# Mutating a minibinder against RimM

Our target was ribosome maturation factor RimM from a Nitrospirota bacterium.

Target sequence: MRVGNSGIGAPAMLAIGRVVRVHGLRGDVRVRSLSDVPGRFATLTAVTVEEPGGARRPLAVRAARPLGNDYLLSFESIETPEAAARLVGSLLQIAEDQAAPLPDGQYYQHDLVGMAVRTEEGLPVGTLADILPTGANEVFVVRAADGREHLIPATKEVVRRVDVPARLMTIRRIAGLLEGHNADEM

Starting binder: SNYDVHRKLLKDLIKASPGEFQKRKDEFLKNIPKMPKDLIGVFLMFLKGDPELEYVYQELEKEYKAQ

Predicted structure:
């Protein structure tokens, strides 16, 4: 059993995009991709929408097409700009069993959450608790044993090794990354 | 140290709902002058290329250069 953002026993869900704004007058939305899988949006027929308040519901996808660096999506049940506006900020997700295998060096969120995080020198940092999307890079939220949270850029410069079988992520310590008045001040 | 306070501000901004976004953005912007330079450098890595946070990125970059 895999545990996703929805809790224990729920199907694992993979975030593939975030609704950034309403587009046009027929309920279309502009979606920032969170997926590096080629063709992810071109074959999309349904998604689970997680609204900013946490509510989730399925939506059937009528069409998806590239729009600059984003995608334009329309949904069968969303036909007005007012209805589309309620989707702004939502995460678009698919079930794990719909996920394609990823190229080397790329990982699904459900494979990463729960991993131990250490520096290259072996200093324990914490456990990967959450992954937050941004425009260019994800932010790894790493919770230390004392409950403090560290924010780690999910870049190759900082994230040096990801060993999913060993459940271990190794990061490079850069200035500003771990500083504070507790363990990260070392 | 204020590192954890600023990290929470960024996390809250990234996670903000559409109804909260402008408020979280304004709160973050107000606190930029208080942020350590090395922390700003990490935040720039998080926000580069985000169209919704482009203004925040520019203000962080301006503060980074001023320090």
């Amino acid at each position: 059993m895999r545990v996703g953002n929805s809790g224990i026993g729920a199907p694992a869900m993979l975030a593939i995009g975030r609704v950034v704004r309403v587009h046009g007058l027929r309920g279309d939305v502009r979606v920032r991709s969170l997926s590096d899988v080629p063709g992810r949006f071109a074959t999309l027929t349904a998604v689970t929408v997680e609204e900013p308040g946490g509510a989730r519901r399925p939506l059937a996808v009528r069409a998806a097409r590239p729009l600059g660096n984003d995608y334009l999506l329309s949904f069968e049940s969303i036909e007005t700009p007012e209805a589309a506006a309620r989707l702004v900020g939502s995460l678009l997700q698919i079930a794990e069993d719909q996920a394609a295998p990823l190229p080397d060096g790329q990982y699904y969120q459900h494979d990463l959450v729960g991993m131990a995080v250490r520096t290259e020198e072996g200093l324990p940092v914490g456990t990967l608790a959450d992954i937050l999307p941004t425009g260019a890079n994800e932010v790894f939220v790493v919770r230390a044993a004392d409950g403090r949270e560290h924010l780690i850029p999910a870049t190759k410069e900082v994230v040096r090794r990801v060993d999913v079988p060993a459940r271990l992520m190794t990061i490079r310590r850069i200035a500003g990354l771990l500083e504070g008045h507790n363990a990260d001040e070392m | 140290s204020n590192y954890d306070v600023h990290r929470k501000l960024l996390k809250d901004l990234i996670k903000a709902s559409p109804g909260e976004f402008q408020k979280r953005k304004d709160e973050f912007l107000k606190n930029i002058p208080k942020m350590p330079k090395d922390l700003i450098g990490v935040f720039l890595m998080f926000l580069k290329g985000d169209p919704e946070l482009e203004y925040v990125y520019q203000e962080l970059e301006k503060e980074y250069k001023a320090q």

Every structure and binding effect you will meet here was computed, and none was measured in a laboratory.

## R7D

Introducing R7D was predicted to lower binding. In the binder's first helix, R7 had hydrogen-bonded to the backbone of target G176, L177 and E179. Aspartate kept only the packing against target L151. It removed a like-charge pairing with target R148, but losing those hydrogen bonds probably cost more. We stayed with the starting design.

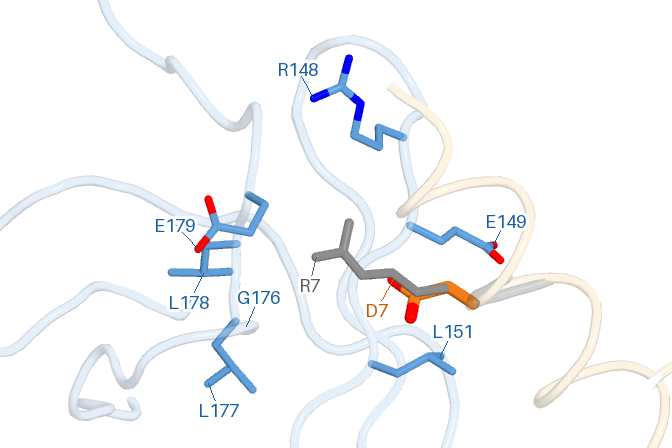
R7D near target R148, L151 and G176 to E179, with the old side chain gray, the new one orange and target residues blue. In every panel, a dashed line is a polar contact in that particular model; only those that persist from model to model count as bonds in the text.

## G49D

Against the target, G49D made for an essentially unchanged binder in the prediction. This loop position only grazed target G135 and A136 with either residue, so the added charge apparently found no partner. We kept glycine.

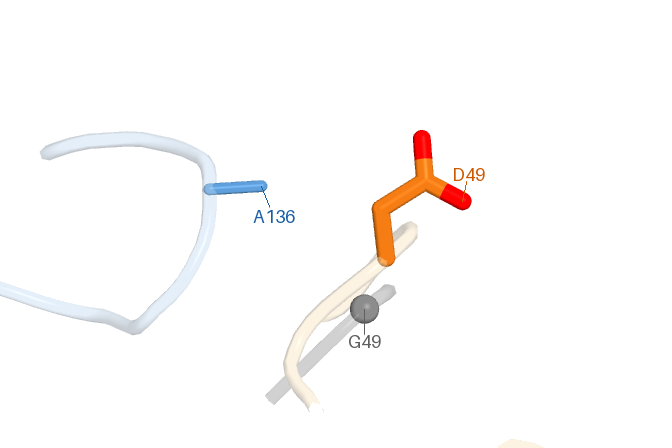
G49D beside target A136.

## P51M

The computed verdict on P51M was greatly reduced binding. Binder P51 sat in a loop with no lasting target contact, yet the mutant could not be placed reliably on RimM. The contacts don't explain that, though proline may have held the loop in shape. It stayed.

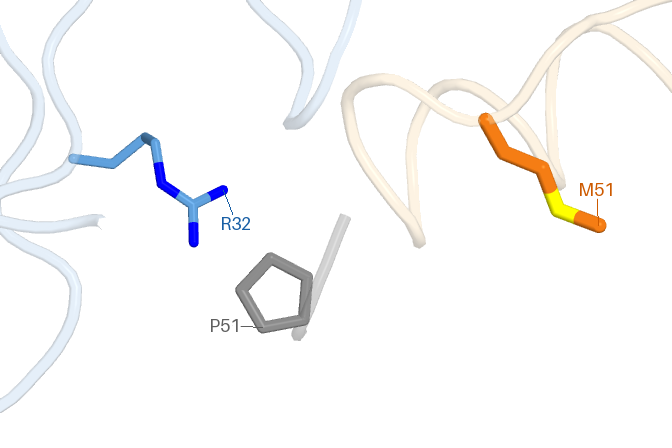
P51M laid onto the earlier design's pose, with target R32.

## L10I and F46W

With L10I and F46W together, the binder was expected to bind less readily. In helix 1, isoleucine just brushed target L151, as leucine had. In helix 3, F46 had packed against target V139, L151, I152 and P153. Tryptophan kept the backbone hydrogen bond to target T134 and leaned on that residue, but lost I152 and P153. Perhaps the ring was too large, although we cannot separate the two mutations. Neither was kept.

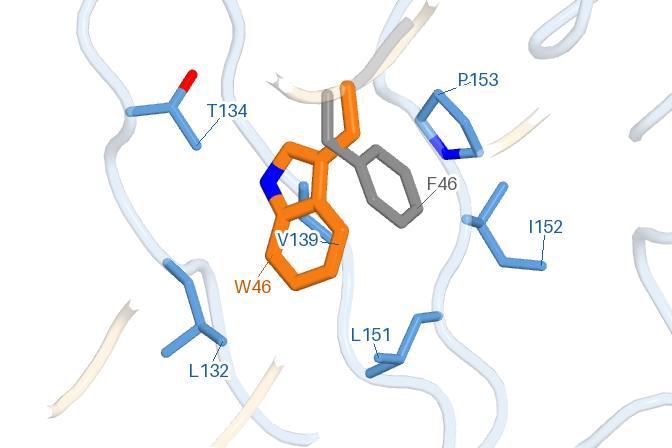
F46W among target T134, V139, L151, I152 and P153.

## L10M

The L10M change seemed to help predicted binding. Where leucine and isoleucine had hardly reached target L151, methionine packed against it. Its flexible, unbranched side chain plausibly suited that hydrophobic surface, enough to outweigh lost packing between binder K11 and target L132, and between binder F46 and target I152. This became the running best.

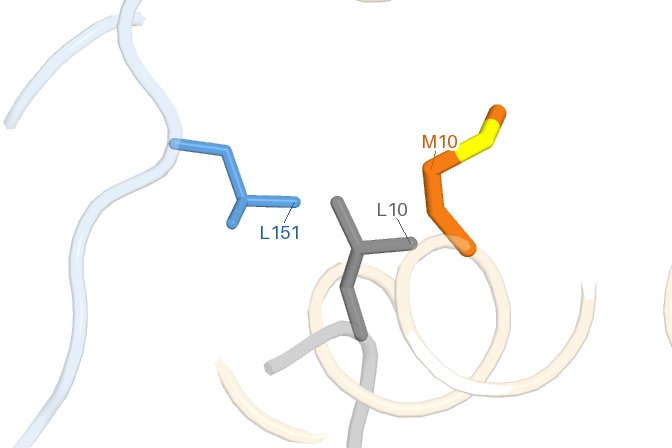
L10M next to target L151.

## Y3H

Introducing Y3H left modelled binding about intact. Near the start of helix 1, tyrosine had rested on target E179 and G180. The smaller histidine kept E179, while binder D4 gained packing against target R148. Either ring seemed adequate, and we kept tyrosine.

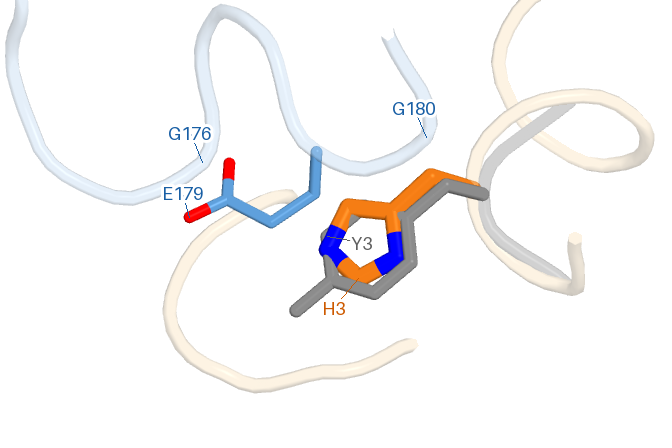
Y3H with target G176, E179 and G180.

## P18I

P18I made for a far worse binder in the prediction. This helix 2 proline had no persistent contact with RimM, but without it no trustworthy bound arrangement emerged. Proline often favors the start of a helix, so I would suspect an effect on the fold. We dropped the mutation.

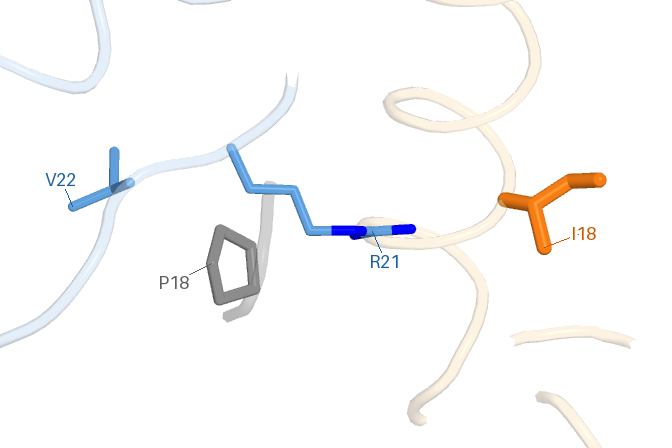
P18I superimposed on the earlier design's pose, with target R21 and V22.

## R7F

The predicted verdict on R7F was sharply reduced binding, and the mutant's position on the target was uncertain. Like aspartate, phenylalanine cannot replace arginine's hydrogen bonds to the backbone of target G176, L177 and E179. Both results suggested a need for a long hydrogen-bond donor, so R7 remained.

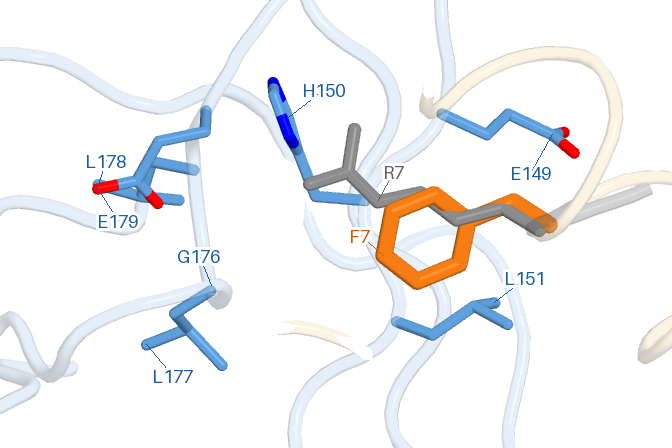
R7F laid onto the earlier design's pose, near target E149 to L151 and G176 to E179.

## D38W and P51H

Carrying D38W and P51H, the binder was expected to bind much less readily, and it had no dependable docking position. In helix 3, D38 had packed on target A175 and G176 and hydrogen-bonded to the G176 backbone, despite the like charge of target E179 nearby. Binder P51 had only skimmed target G135. Tryptophan might have crowded the target loop, but replacing P51 alone had already been very costly, so we cannot single out D38W. Both were discarded.

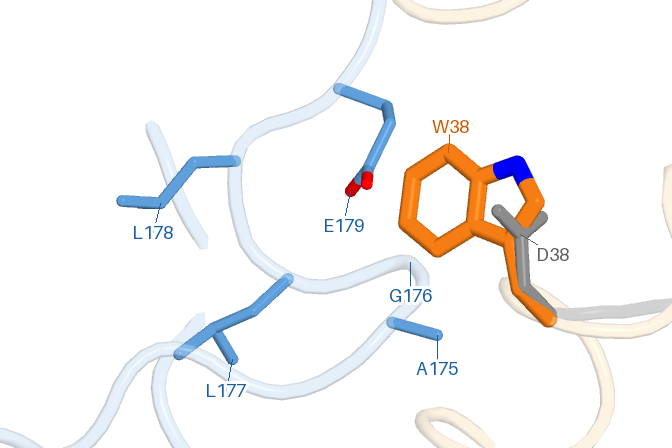
D38W placed on the earlier design's pose, beside target A175 to E179.

## D12N and R24K

The D12N and R24K changes together seemed to help in the model. Neither position, in helices 1 and 2 respectively, held a steady target contact before or after. Elsewhere, binder D4 gained packing on target R148, and binder K48 formed a backbone-to-backbone hydrogen bond with target A136. The effect was presumably indirect, and neither mutation can take the credit alone. Both joined L10M in the running best.

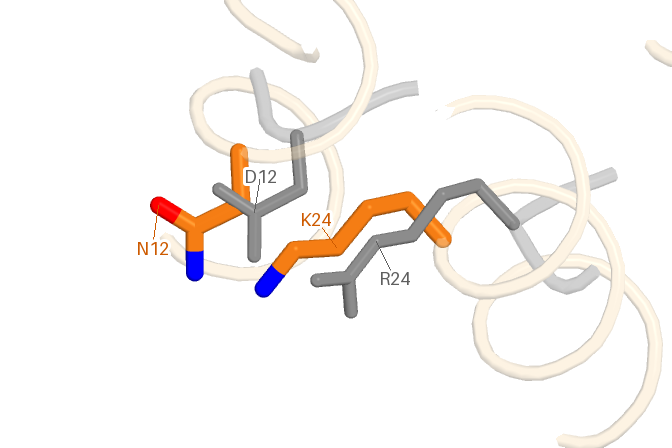
D12N and R24K, with no target residue close enough to be drawn.

## L39S

Introducing L39S was predicted to lower binding. Both side chains at this helix 3 position barely met target G176, but the neighbors shifted. Binder R7 lost its hydrogen bonds to target G176 and L177, found the E149 backbone and came close to the positive R148. Binder D38 also lost its bond to G176. Serine may have been too small to support this arrangement, and we kept leucine.

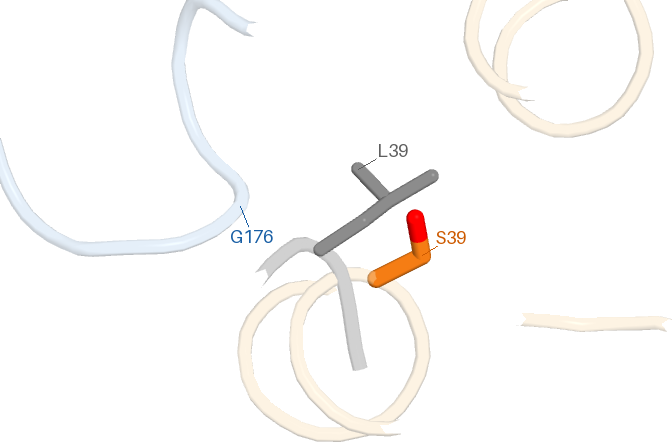
L39S near target G176.

## M45F

M45F made for a much poorer binder by computation. In helix 3, methionine had lain against target P153 and I174. Phenylalanine kept P153 and gained a backbone hydrogen bond to target N137, but lost I174. A rigid ring probably fitted this hydrophobic patch less well than a flexible chain. M45 stayed.

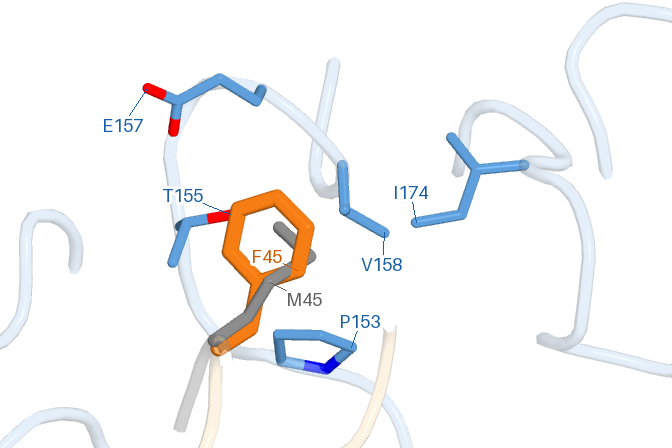
M45F among target P153, T155, E157, V158 and I174.

## L39Q

The modelled verdict on L39Q was roughly unchanged binding. Glutamine, too, only brushed target G176. Binder R7 lost its bond to G176, and binder V42 traded target P153 for I174. Set that beside serine, and side-chain size seemed to matter more here than polarity. The running best kept L39.

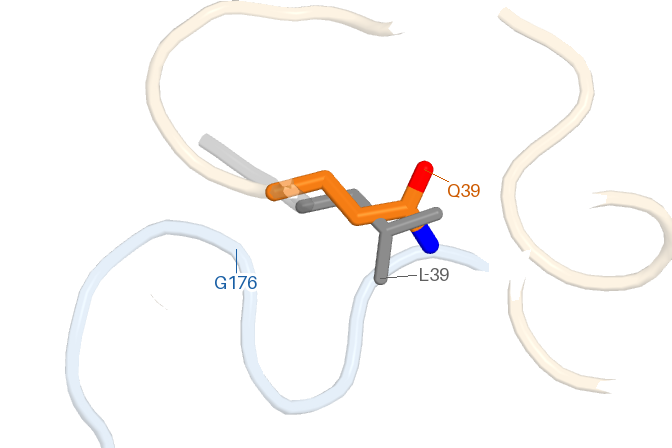
L39Q near target G176.

## K30A

With K30A, the binder was expected to bind about as before. Neither lysine nor alanine at this helix 2 position made lasting contact with RimM. The bond between binder K48 and target A136 disappeared, which suggested it was dispensable. We did not carry K30A forward.

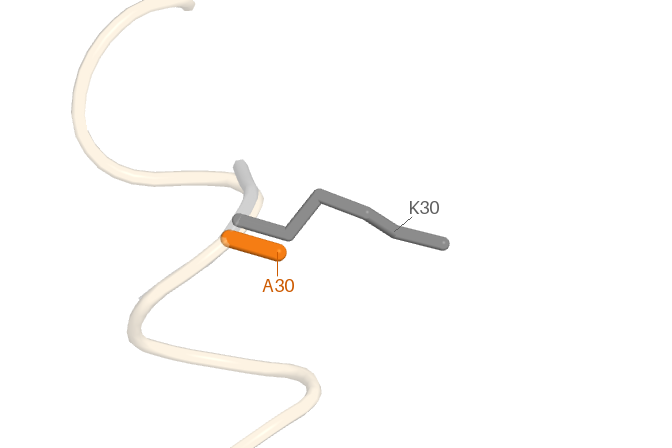
K30A, with no target residue near enough to be shown.

## F46I

The F46I change seemed to help predicted binding. Isoleucine kept the packing on target V139 and P153, while giving up L151 and the backbone hydrogen bond to T134. Binder K11 also came near the like charge of target R143. So the contacts alone don't explain the gain. A compact hydrophobic side chain may simply have sat more comfortably, which would also fit the earlier mutant containing tryptophan. F46I entered the running best.

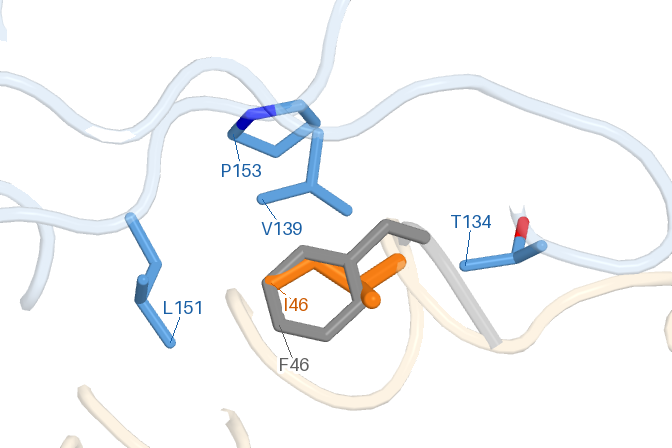
F46I with target T134, V139, L151 and P153.

## I14L

Introducing I14L left computed binding essentially intact. In helix 1, both isomers packed against target L132 and T134, so the branching apparently mattered little. Binder R7 gained a hydrogen bond to target H150 without evident benefit. We kept isoleucine.

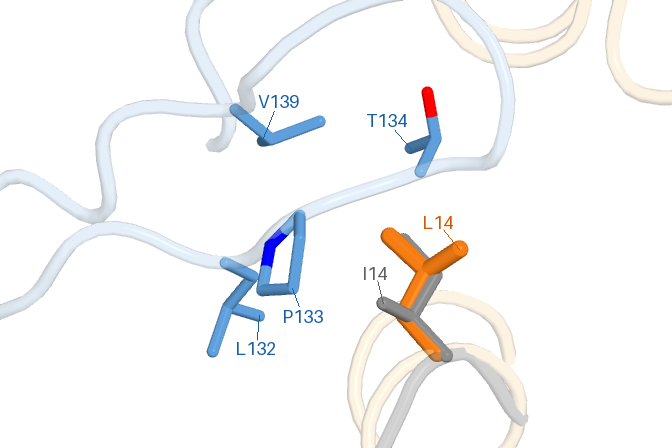
I14L beside target L132, P133, T134 and V139.

## What RimM asks of a binder

The best design overall carried L10M, D12N, R24K and F46I. It was predicted to bind far better than the starting design, with a confidently modelled interface.

Final binder: SNYDVHRKLMKNLIKASPGEFQKKKDEFLKNIPKMPKDLIGVFLMILKGDPELEYVYQELEKEYKAQ

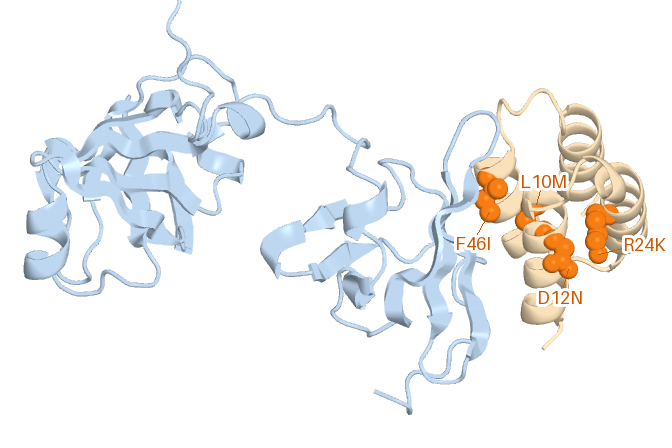
The final complex, with the target pale blue, the binder pale orange and the side chains that differ from the start as orange spheres.

So what should you take away? The predictions favor a binder that covers RimM's hydrophobic surface with helices 1 and 3. On helix 1, they favor methionine at position 10 against target L151, and isoleucine or leucine at 14 against target L132 and T134. On helix 3, they favor flexible M45 against target P153 and I174, and compact I46 against target V139 and P153. Binder V42, never mutated, also packed on target P153, G176 and L177.

Among the polar contacts, the predictions most clearly favor arginine at binder position 7, bonding to the backbone of target G176, L177 and E179. The final model also had salt bridges from binder D4 to target R148 and from binder K11 to target E149, and hydrogen bonds from binder D38 and D50 to the backbone of target G176 and G135, respectively. None of those was tested alone.

Binder positions 3, 30 and 49 tolerated the substitutions tried, and N12 and K24 were favored as a pair. The predictions argue against an acidic or aromatic residue at 7, a rigid ring at 45, a small residue like serine at 39 and, less certainly, extra bulk at 46. They also favor keeping the binder's prolines at 18 and 51, even though these hardly touch the target.